Designing a nanobody against a DUF596 domain-containing protein

The nanobody covers a surface of helices and loops, where acidic side chains lie among aromatic and aliphatic ones, on a DUF596 domain-containing protein from Enterobacterales. Every structure and binding outcome described here is computed rather than measured.

Target sequence: MEIKTVCDAVSESACGLSIGAVWQHISVECAHIPDNDAFRVEVFFTLLERLMNEGKIRLASGGEYLGGTHGQQLQQLKDAWPRGNSEDEFDDLDDTGYWFLARSPAGIVWIMPDGREIWT

Starting nanobody: QVQLVESGGGLVQAGGSLRLSCAASGLTFSNGLRAWFRRAPGKEREFVAAINFKTGKPYYADSVKGRFTISRDHAKNTVSLQMNSLRPEDTAVYYCAAQAFRGVGGKYYFFEFPYWGQGTRVTVSA

A model of the two together, with the target as the first chain:
Amino acid sequence: MEIKTVCDAVSESACGLSIGAVWQHISVECAHIPDNDAFRVEVFFTLLERLMNEGKIRLASGGEYLGGTHGQQLQQLKDAWPRGNSEDEFDDLDDTGYWFLARSPAGIVWIMPDGREIWT
Amino acid sequence: QVQLVESGGGLVQAGGSLRLSCAASGLTFSNGLRAWFRRAPGKEREFVAAINFKTGKPYYADSVKGRFTISRDHAKNTVSLQMNSLRPEDTAVYYCAAQAFRGVGGKYYFFEFPYWGQGTRVTVSA
């Protein structure tokens, strides 16, 4: 499965939805691939970077857009990413989007073609 | 038509306990999260606890771990939040929310929390 194919599909299906929905939709598209943890992470960051560079999304926290370059903003997510050595039940990613709800340093704002902003 | 209704809020002294309940109607069994959020006056809404309605796996914000317990009852389509050792900073309107799924092309995608209750007020006096 090509990264571009999954990114194209999820950019359509998760448009207007939260960062956790983006992750869950990637997991759905990758369900047929065994041992897909690393691949899903690669798709996730590839897709977010693409959408940010195209001006289709911005990252935000606490009602405010993140500062810095797109790379710096994505690095905040990477720095917070679960490491798989869970000492509590919050650190594991699952298909419900829990980590993004409780732990993610940012969420998504969608920038629609008419300029309308959808804060998720 | 999906409806979520919270109950069990009230006034309680610090150190006390309350049990909140959230009854769902029009929402059939779901694999997604049922969650409690709260909003204190002048603050943003914040996550409190969630439960995977199918598996029963619970999740808690750090601020409530060890004090709050979330549970679900499949037969009554309800989610409950037992709140112990309450503190004045727990004062807020508490909201129940539910994830939903949509089938598209034979695949099942969740929506975030499209369904929210009207809230139940919890006041914890010093």

Numbering is sequential along each chain and follows no antibody scheme. Target residues are labelled as such; all others are the nanobody's. Each step mutates the template, meaning the best design so far.

1. In p.Asn31Thr/p.Tyr109Leu, the original CDR1 Asn31 has no steady partner, while CDR3 Tyr109 lies against target His25 and Val28 and hydrogen-bonds to target Glu29. Is predicted binding stronger or weaker? Result: Weaker, so the template stays. No reliable pose emerges. Leucine lacks both ring and hydroxyl, which may loosen the hold on this target helix.

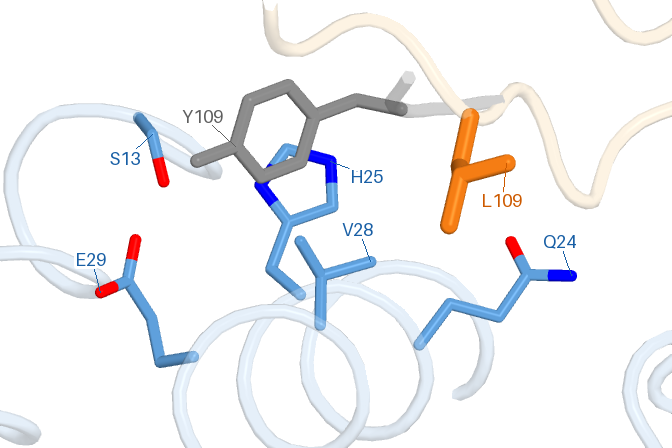
Position 109 in p.Tyr109Leu, with the old side chain gray, the new one orange, and target residues including His25, Val28 and Glu29 blue. Throughout, dashed lines are the polar contacts of just the one model drawn; the discussion ignores those that don't recur across predictions.

2. The mutations p.Phe110Thr/p.Phe111Ile fall in CDR3, where the Phe110 backbone hydrogen-bonds to target Gln24 and Phe111 makes no lasting contact. Any predicted binding penalty? Result: Yes, a penalty, and the pair is dropped. The variant cannot be placed with confidence. Both new residues are beta-branched and might distort the backbone that meets the target.

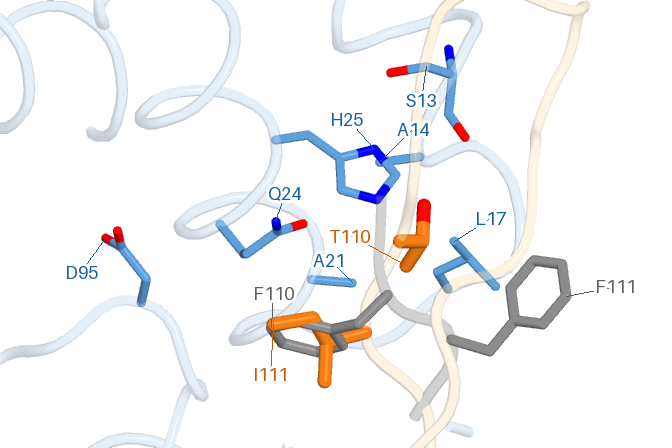
The p.Phe110Thr/p.Phe111Ile sites, overlaid on the template's pose near target Leu17, Gln24 and His25.

3. CDR2 Tyr59 rests on target Phe90 and Tyr98 and hydrogen-bonds to target Asp94; CDR3 Glu112 hydrogen-bonds to target Ser18. Would p.Tyr59Asn/p.Glu112Thr be expected to disrupt binding? Result: Yes, modelled binding suffers, and the template stands. The pose is uncertain, but these shorter side chains plausibly fail to reach the old partners.

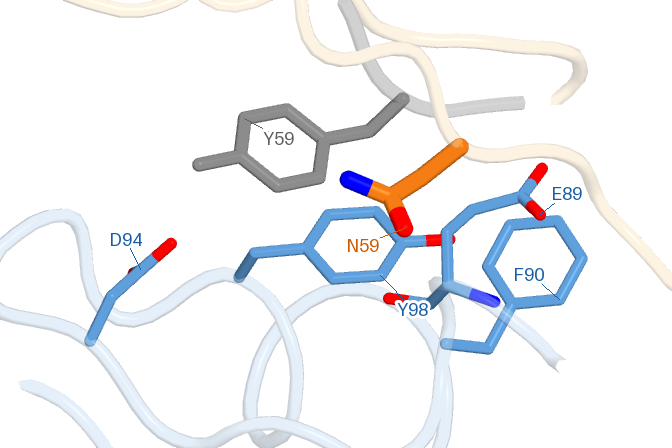
The p.Tyr59Asn site beside target Phe90, Asp94 and Tyr98.

4. The pair p.Leu33Tyr/p.Tyr59Phe alters CDR1 Leu33, which touches target Thr96 and Tyr98, and Tyr59, the partner of target Phe90, Asp94 and Tyr98. Is the variant predicted to bind worse than the template? Result: Yes, worse, and it is set aside without a dependable pose. Tyrosine may crowd position 33, and phenylalanine cannot donate the hydrogen bond to target Asp94.

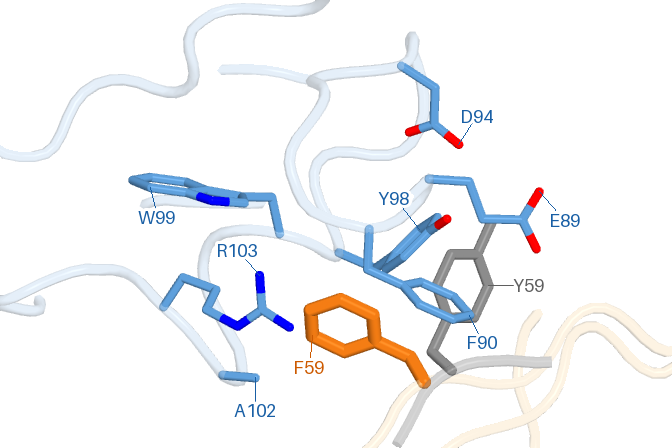
The p.Tyr59Phe site with target Phe90, Asp94 and Tyr98.

5. With p.Tyr59Thr/p.Tyr109Ile, one tyrosine is removed from target Phe90, Asp94 and Tyr98, and the other from target His25, Val28 and Glu29. Which is predicted to bind more tightly, variant or template? Result: The template does. The variant finds no convincing placement, perhaps because small branched side chains cannot replace broad rings on either patch.

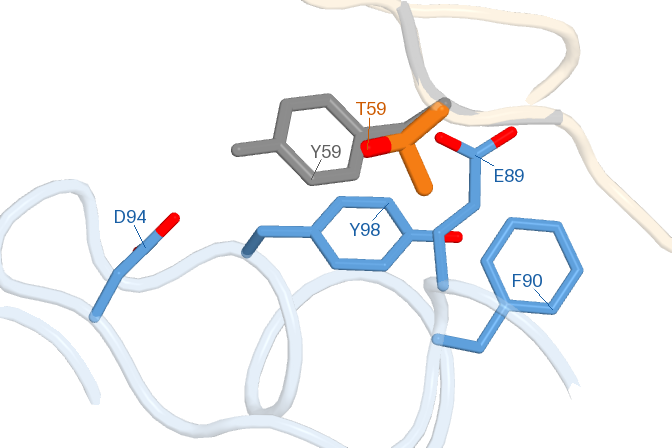
The p.Tyr59Thr site, superimposed on the template's pose by target Phe90, Asp94 and Tyr98.

6. Asn31 lacks a stable contact, whereas Tyr109 engages target His25, Val28 and Glu29. Does p.Asn31Leu/p.Tyr109His leave predicted binding intact? Result: No, it impairs it, and the template is unchanged. The pose is unresolved. Histidine is aromatic and can hydrogen-bond, but may be too short to reach target Glu29.

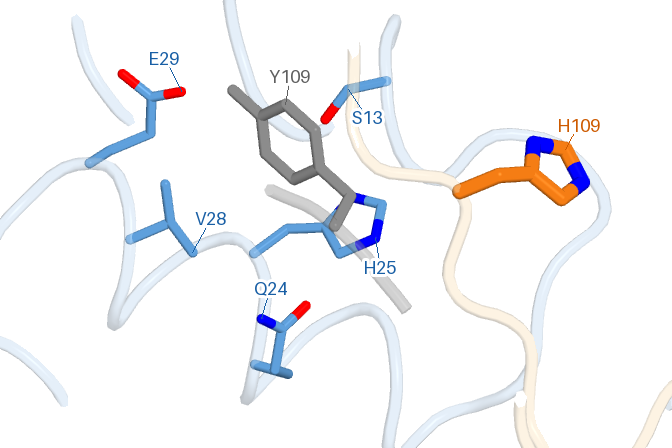
The p.Tyr109His site, laid over the template's pose near target His25, Val28 and Glu29.

7. The mutations p.Tyr109Phe/p.Glu112Gly replace the tyrosine facing target His25, Val28 and Glu29 and the glutamate bonded to target Ser18. Stronger or weaker binding in the model? Result: Weaker, with no trustworthy pose, so neither is kept. Each mutation removes a hydrogen-bonding group, and either loss could be responsible.

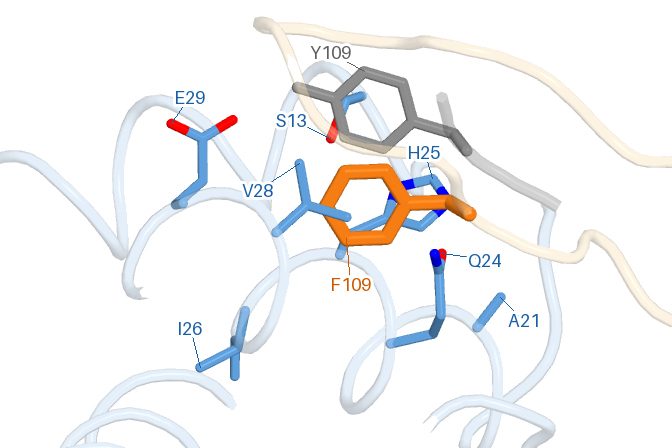
The p.Tyr109Phe site, overlaid on the template's pose beside target His25, Val28 and Glu29.

8. Leu33 meets target Thr96 and Tyr98, while CDR3 Lys107 leans on target Val28 and forms a salt bridge with target Glu29. Any computed binding penalty from p.Leu33Lys/p.Lys107Arg? Result: Yes, a penalty, and the template remains. No clear pose is found. Burying a charge at position 33 may be costly, though the bulkier arginine could also contribute.

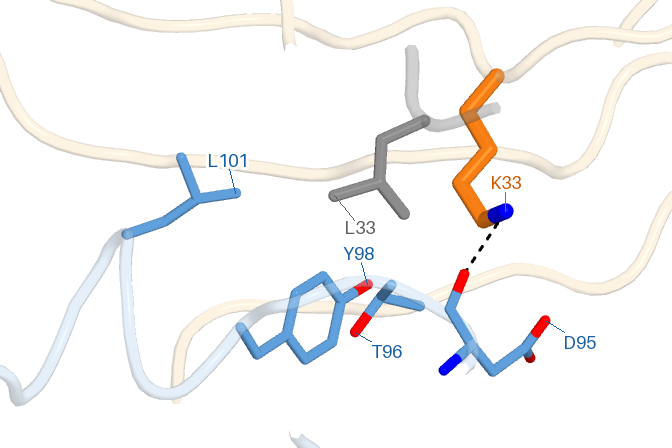
The p.Leu33Lys site among target Asp95, Thr96, Tyr98 and Leu101.

9. Leu33 sits against target Thr96 and Tyr98, and CDR3 Tyr108 only grazes target Val28. Would p.Leu33Ala/p.Tyr108Glu disrupt predicted binding? Result: No, it greatly enhances it, and the variant becomes the template. The pose shifts. Ala33 touches target Tyr98 and makes a backbone hydrogen bond to it, while the Glu108 backbone bonds to target Gln24. In CDR2, Asn52 now meets target Tyr98, Pro58 meets target Phe90, and Lys57 forms a salt bridge with target Asp92. Framework Phe37 and Phe47 leave target Leu101 and Tyr98, respectively, and Gln99 loses its bond to the target Thr96 backbone. The small alanine may let the loops settle closer, although this step cannot separate the two mutations.

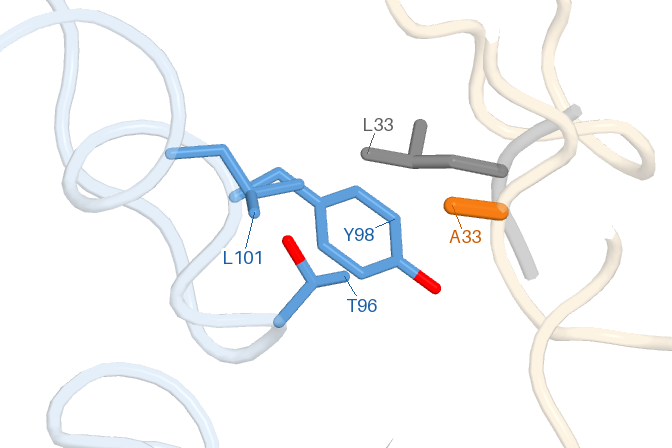
The p.Leu33Ala site with target Thr96, Tyr98 and Leu101.

10. Lys57 pairs with target Asp92, and Lys107 with target Glu29 while touching target Val28. Is the p.Lys57Arg/p.Lys107Arg variant expected to bind worse than the template? Result: Yes, far worse, and it is discarded. No reliable pose is available to explain why. Both charges are preserved, so side-chain shape may matter at one site or in the combination.

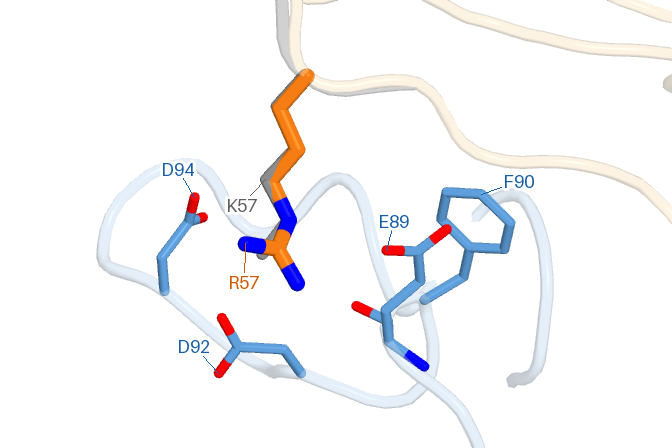
The p.Lys57Arg site, superimposed on the template's pose near target Glu89, Asp92 and Asp94.

11. The pair p.Tyr109Ser/p.Phe113His changes Tyr109, set against target His25, Val28 and Glu29, and CDR3 Phe113, which rests on target Leu101. Which binds more tightly in the prediction, variant or template? Result: The template, by a wide margin. The variant's placement is uncertain. Serine probably gives up the ring's packing, and polar histidine may suit a leucine neighbor poorly.

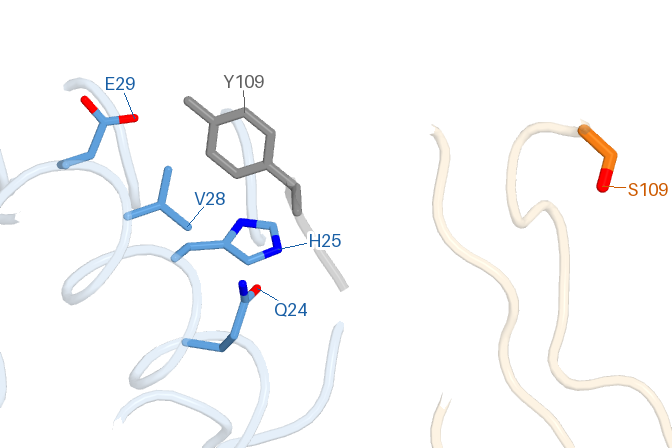
The p.Tyr109Ser site, laid over the template's pose by target His25, Val28 and Glu29.

12. Ala33 holds target Tyr98. Phe110 now nestles against target Gln24, Thr96 and Tyr98, its backbone bonded to target Gln24 and His25. Does p.Ala33Leu/p.Phe110Asp leave modelled binding intact? Result: No, it impairs it severely, and the template stays. No credible pose appears. Aspartate puts a charge where a ring was packed, and the restored leucine may add crowding.

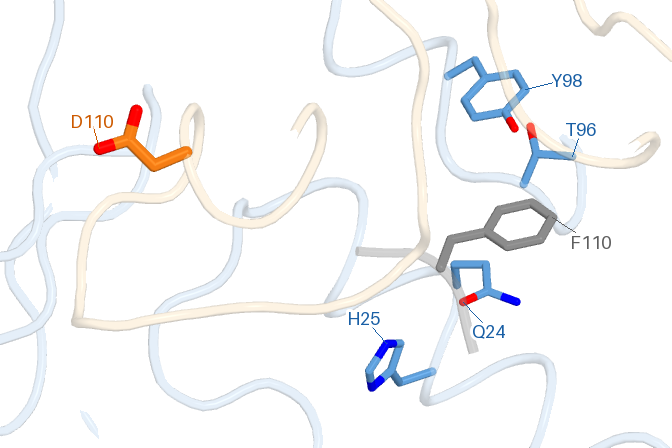
The p.Phe110Asp site, overlaid on the template's pose among target Gln24, His25, Thr96 and Tyr98.

13. The mutations p.Ala33Leu/p.Glu112Gly affect Ala33, on target Tyr98, and Glu112, which touches target Ser18 and hydrogen-bonds to its side chain and backbone. Is computed binding stronger or weaker? Result: Much weaker, so the pair is dropped. Leu33 touches target Thr96 instead of Tyr98, and Gly112 has no steady partner. Asn52, Lys57 and Pro58 lose the contacts gained in step 9, while Phe47 returns to target Tyr98. This partial reversal suggests that size at position 33 steers the pose, though losing the glutamate may also hurt.

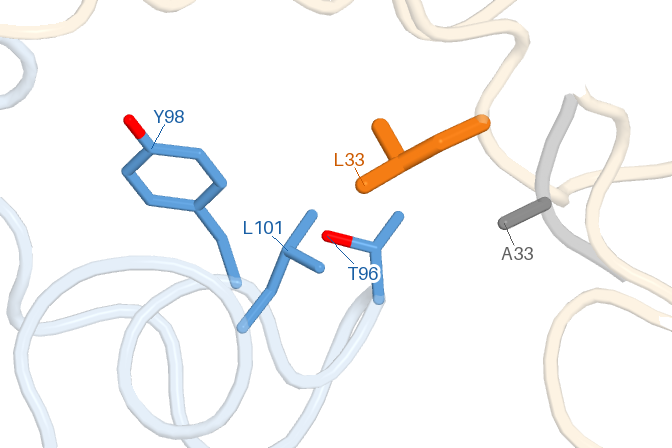
The p.Ala33Leu site beside target Thr96, Tyr98 and Leu101.

14. In CDR3, Phe101 makes no persistent contact, and Phe111 lies on target Leu17. Any predicted binding penalty from p.Phe101Leu/p.Phe111Leu? Result: None; it's a bonus, and this becomes the template. The nanobody's Leu101 still has no steady partner, Leu111 keeps the contact with target Leu17, and Lys57 adds a salt bridge to target Asp94. An aliphatic side chain seems sufficient at position 111, but the local contacts do not explain the gain.

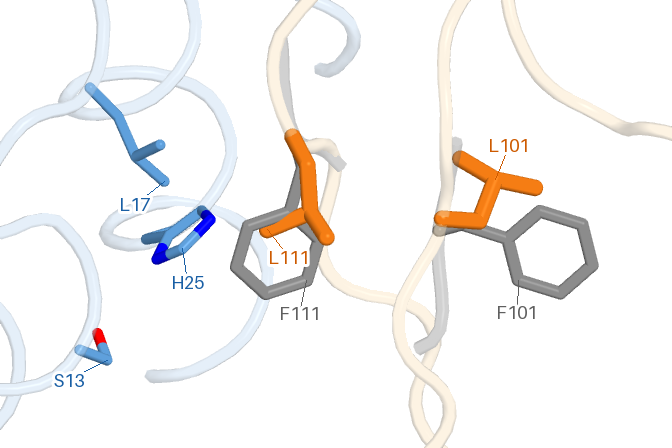
The p.Phe101Leu/p.Phe111Leu sites with target Ser13, Leu17 and His25.

15. CDR1 Arg34 has no stable target contact, while Lys57 forms salt bridges with target Asp92 and Asp94. Would p.Arg34Met/p.Lys57Arg disrupt modelled binding? Result: No, it enhances it, and both mutations enter the template. Met34 likewise lacks a partner. Arg57 keeps target Asp94, gives up target Asp92 and hydrogen-bonds to the target Glu89 backbone; framework Lys65 now touches target Asp88. Arginine's broad tip may help, but it also appears in the poorer variant of step 10, and Met34 could act indirectly.

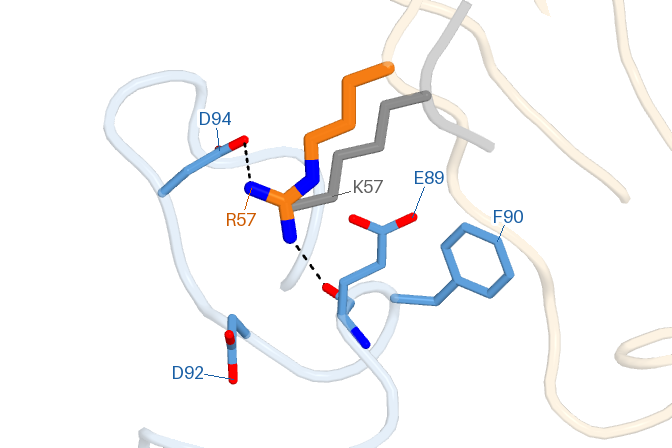
The p.Lys57Arg site with target Glu89, Phe90, Asp92 and Asp94.

16. Pro58 rests on target Phe90, and Lys107 engages target Val28 and Glu29. Is the p.Pro58Thr/p.Lys107Arg variant predicted to bind worse than the template? Result: Yes, worse, and it is not kept. Thr58 only brushes target Phe90, whereas Arg107 retains the packing and salt bridge. Losing proline's fit and rigidity is a plausible cause, though every variant carrying Arg107 fares worse than its template.

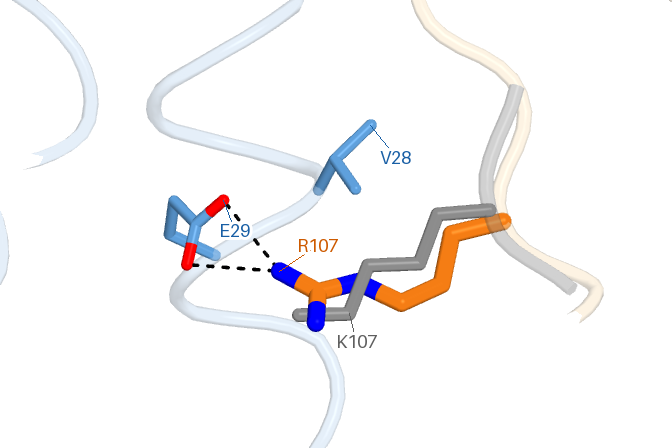
The p.Lys107Arg site beside target Val28 and Glu29.

The best design comes from step 15 and is predicted to bind far better than the starting nanobody, with a confidently modelled interface. It carries p.Leu33Ala/p.Arg34Met/p.Lys57Arg/p.Phe101Leu/p.Tyr108Glu/p.Phe111Leu.

Final sequence: QVQLVESGGGLVQAGGSLRLSCAASGLTFSNGAMAWFRRAPGKEREFVAAINFKTGRPYYADSVKGRFTISRDHAKNTVSLQMNSLRPEDTAVYYCAAQALRGVGGKEYFLEFPYWGQGTRVTVSA

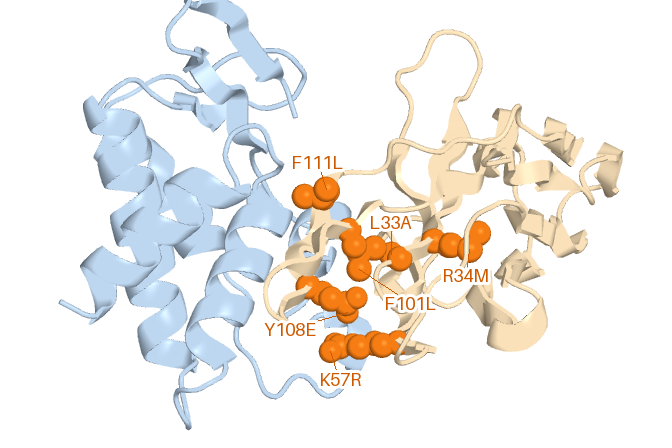
The whole final complex, with the target pale blue, the nanobody pale orange, and side chains that differ from the start as orange spheres.

The predictions favor a binder that surrounds target Tyr98, using a small residue at position 33 together with Asn52, Tyr59, Gln99 and Phe110. Nearby, they favor proline at 58 against target Phe90 and positive side chains facing the acidic patch: Arg57 at target Asp94, and Lys65 at target Asp88 and Asp91. Hydrophobic Phe47 and Phe113 cover target Leu101, and Asp62 pairs with target Arg103.

Along the target helix from Gln24 to Glu29, the models favor lysine at 107, tyrosine at 109 and backbone hydrogen bonds from positions 108 and 110, with glutamate at 112 reaching target Ser18 in the adjoining loop. They disfavor bulk at 33, replacing either Tyr59 or Tyr109, shortening Glu112, and polar residues at 110 or 113. Because all mutations are tested in pairs, each single-position preference remains an inference.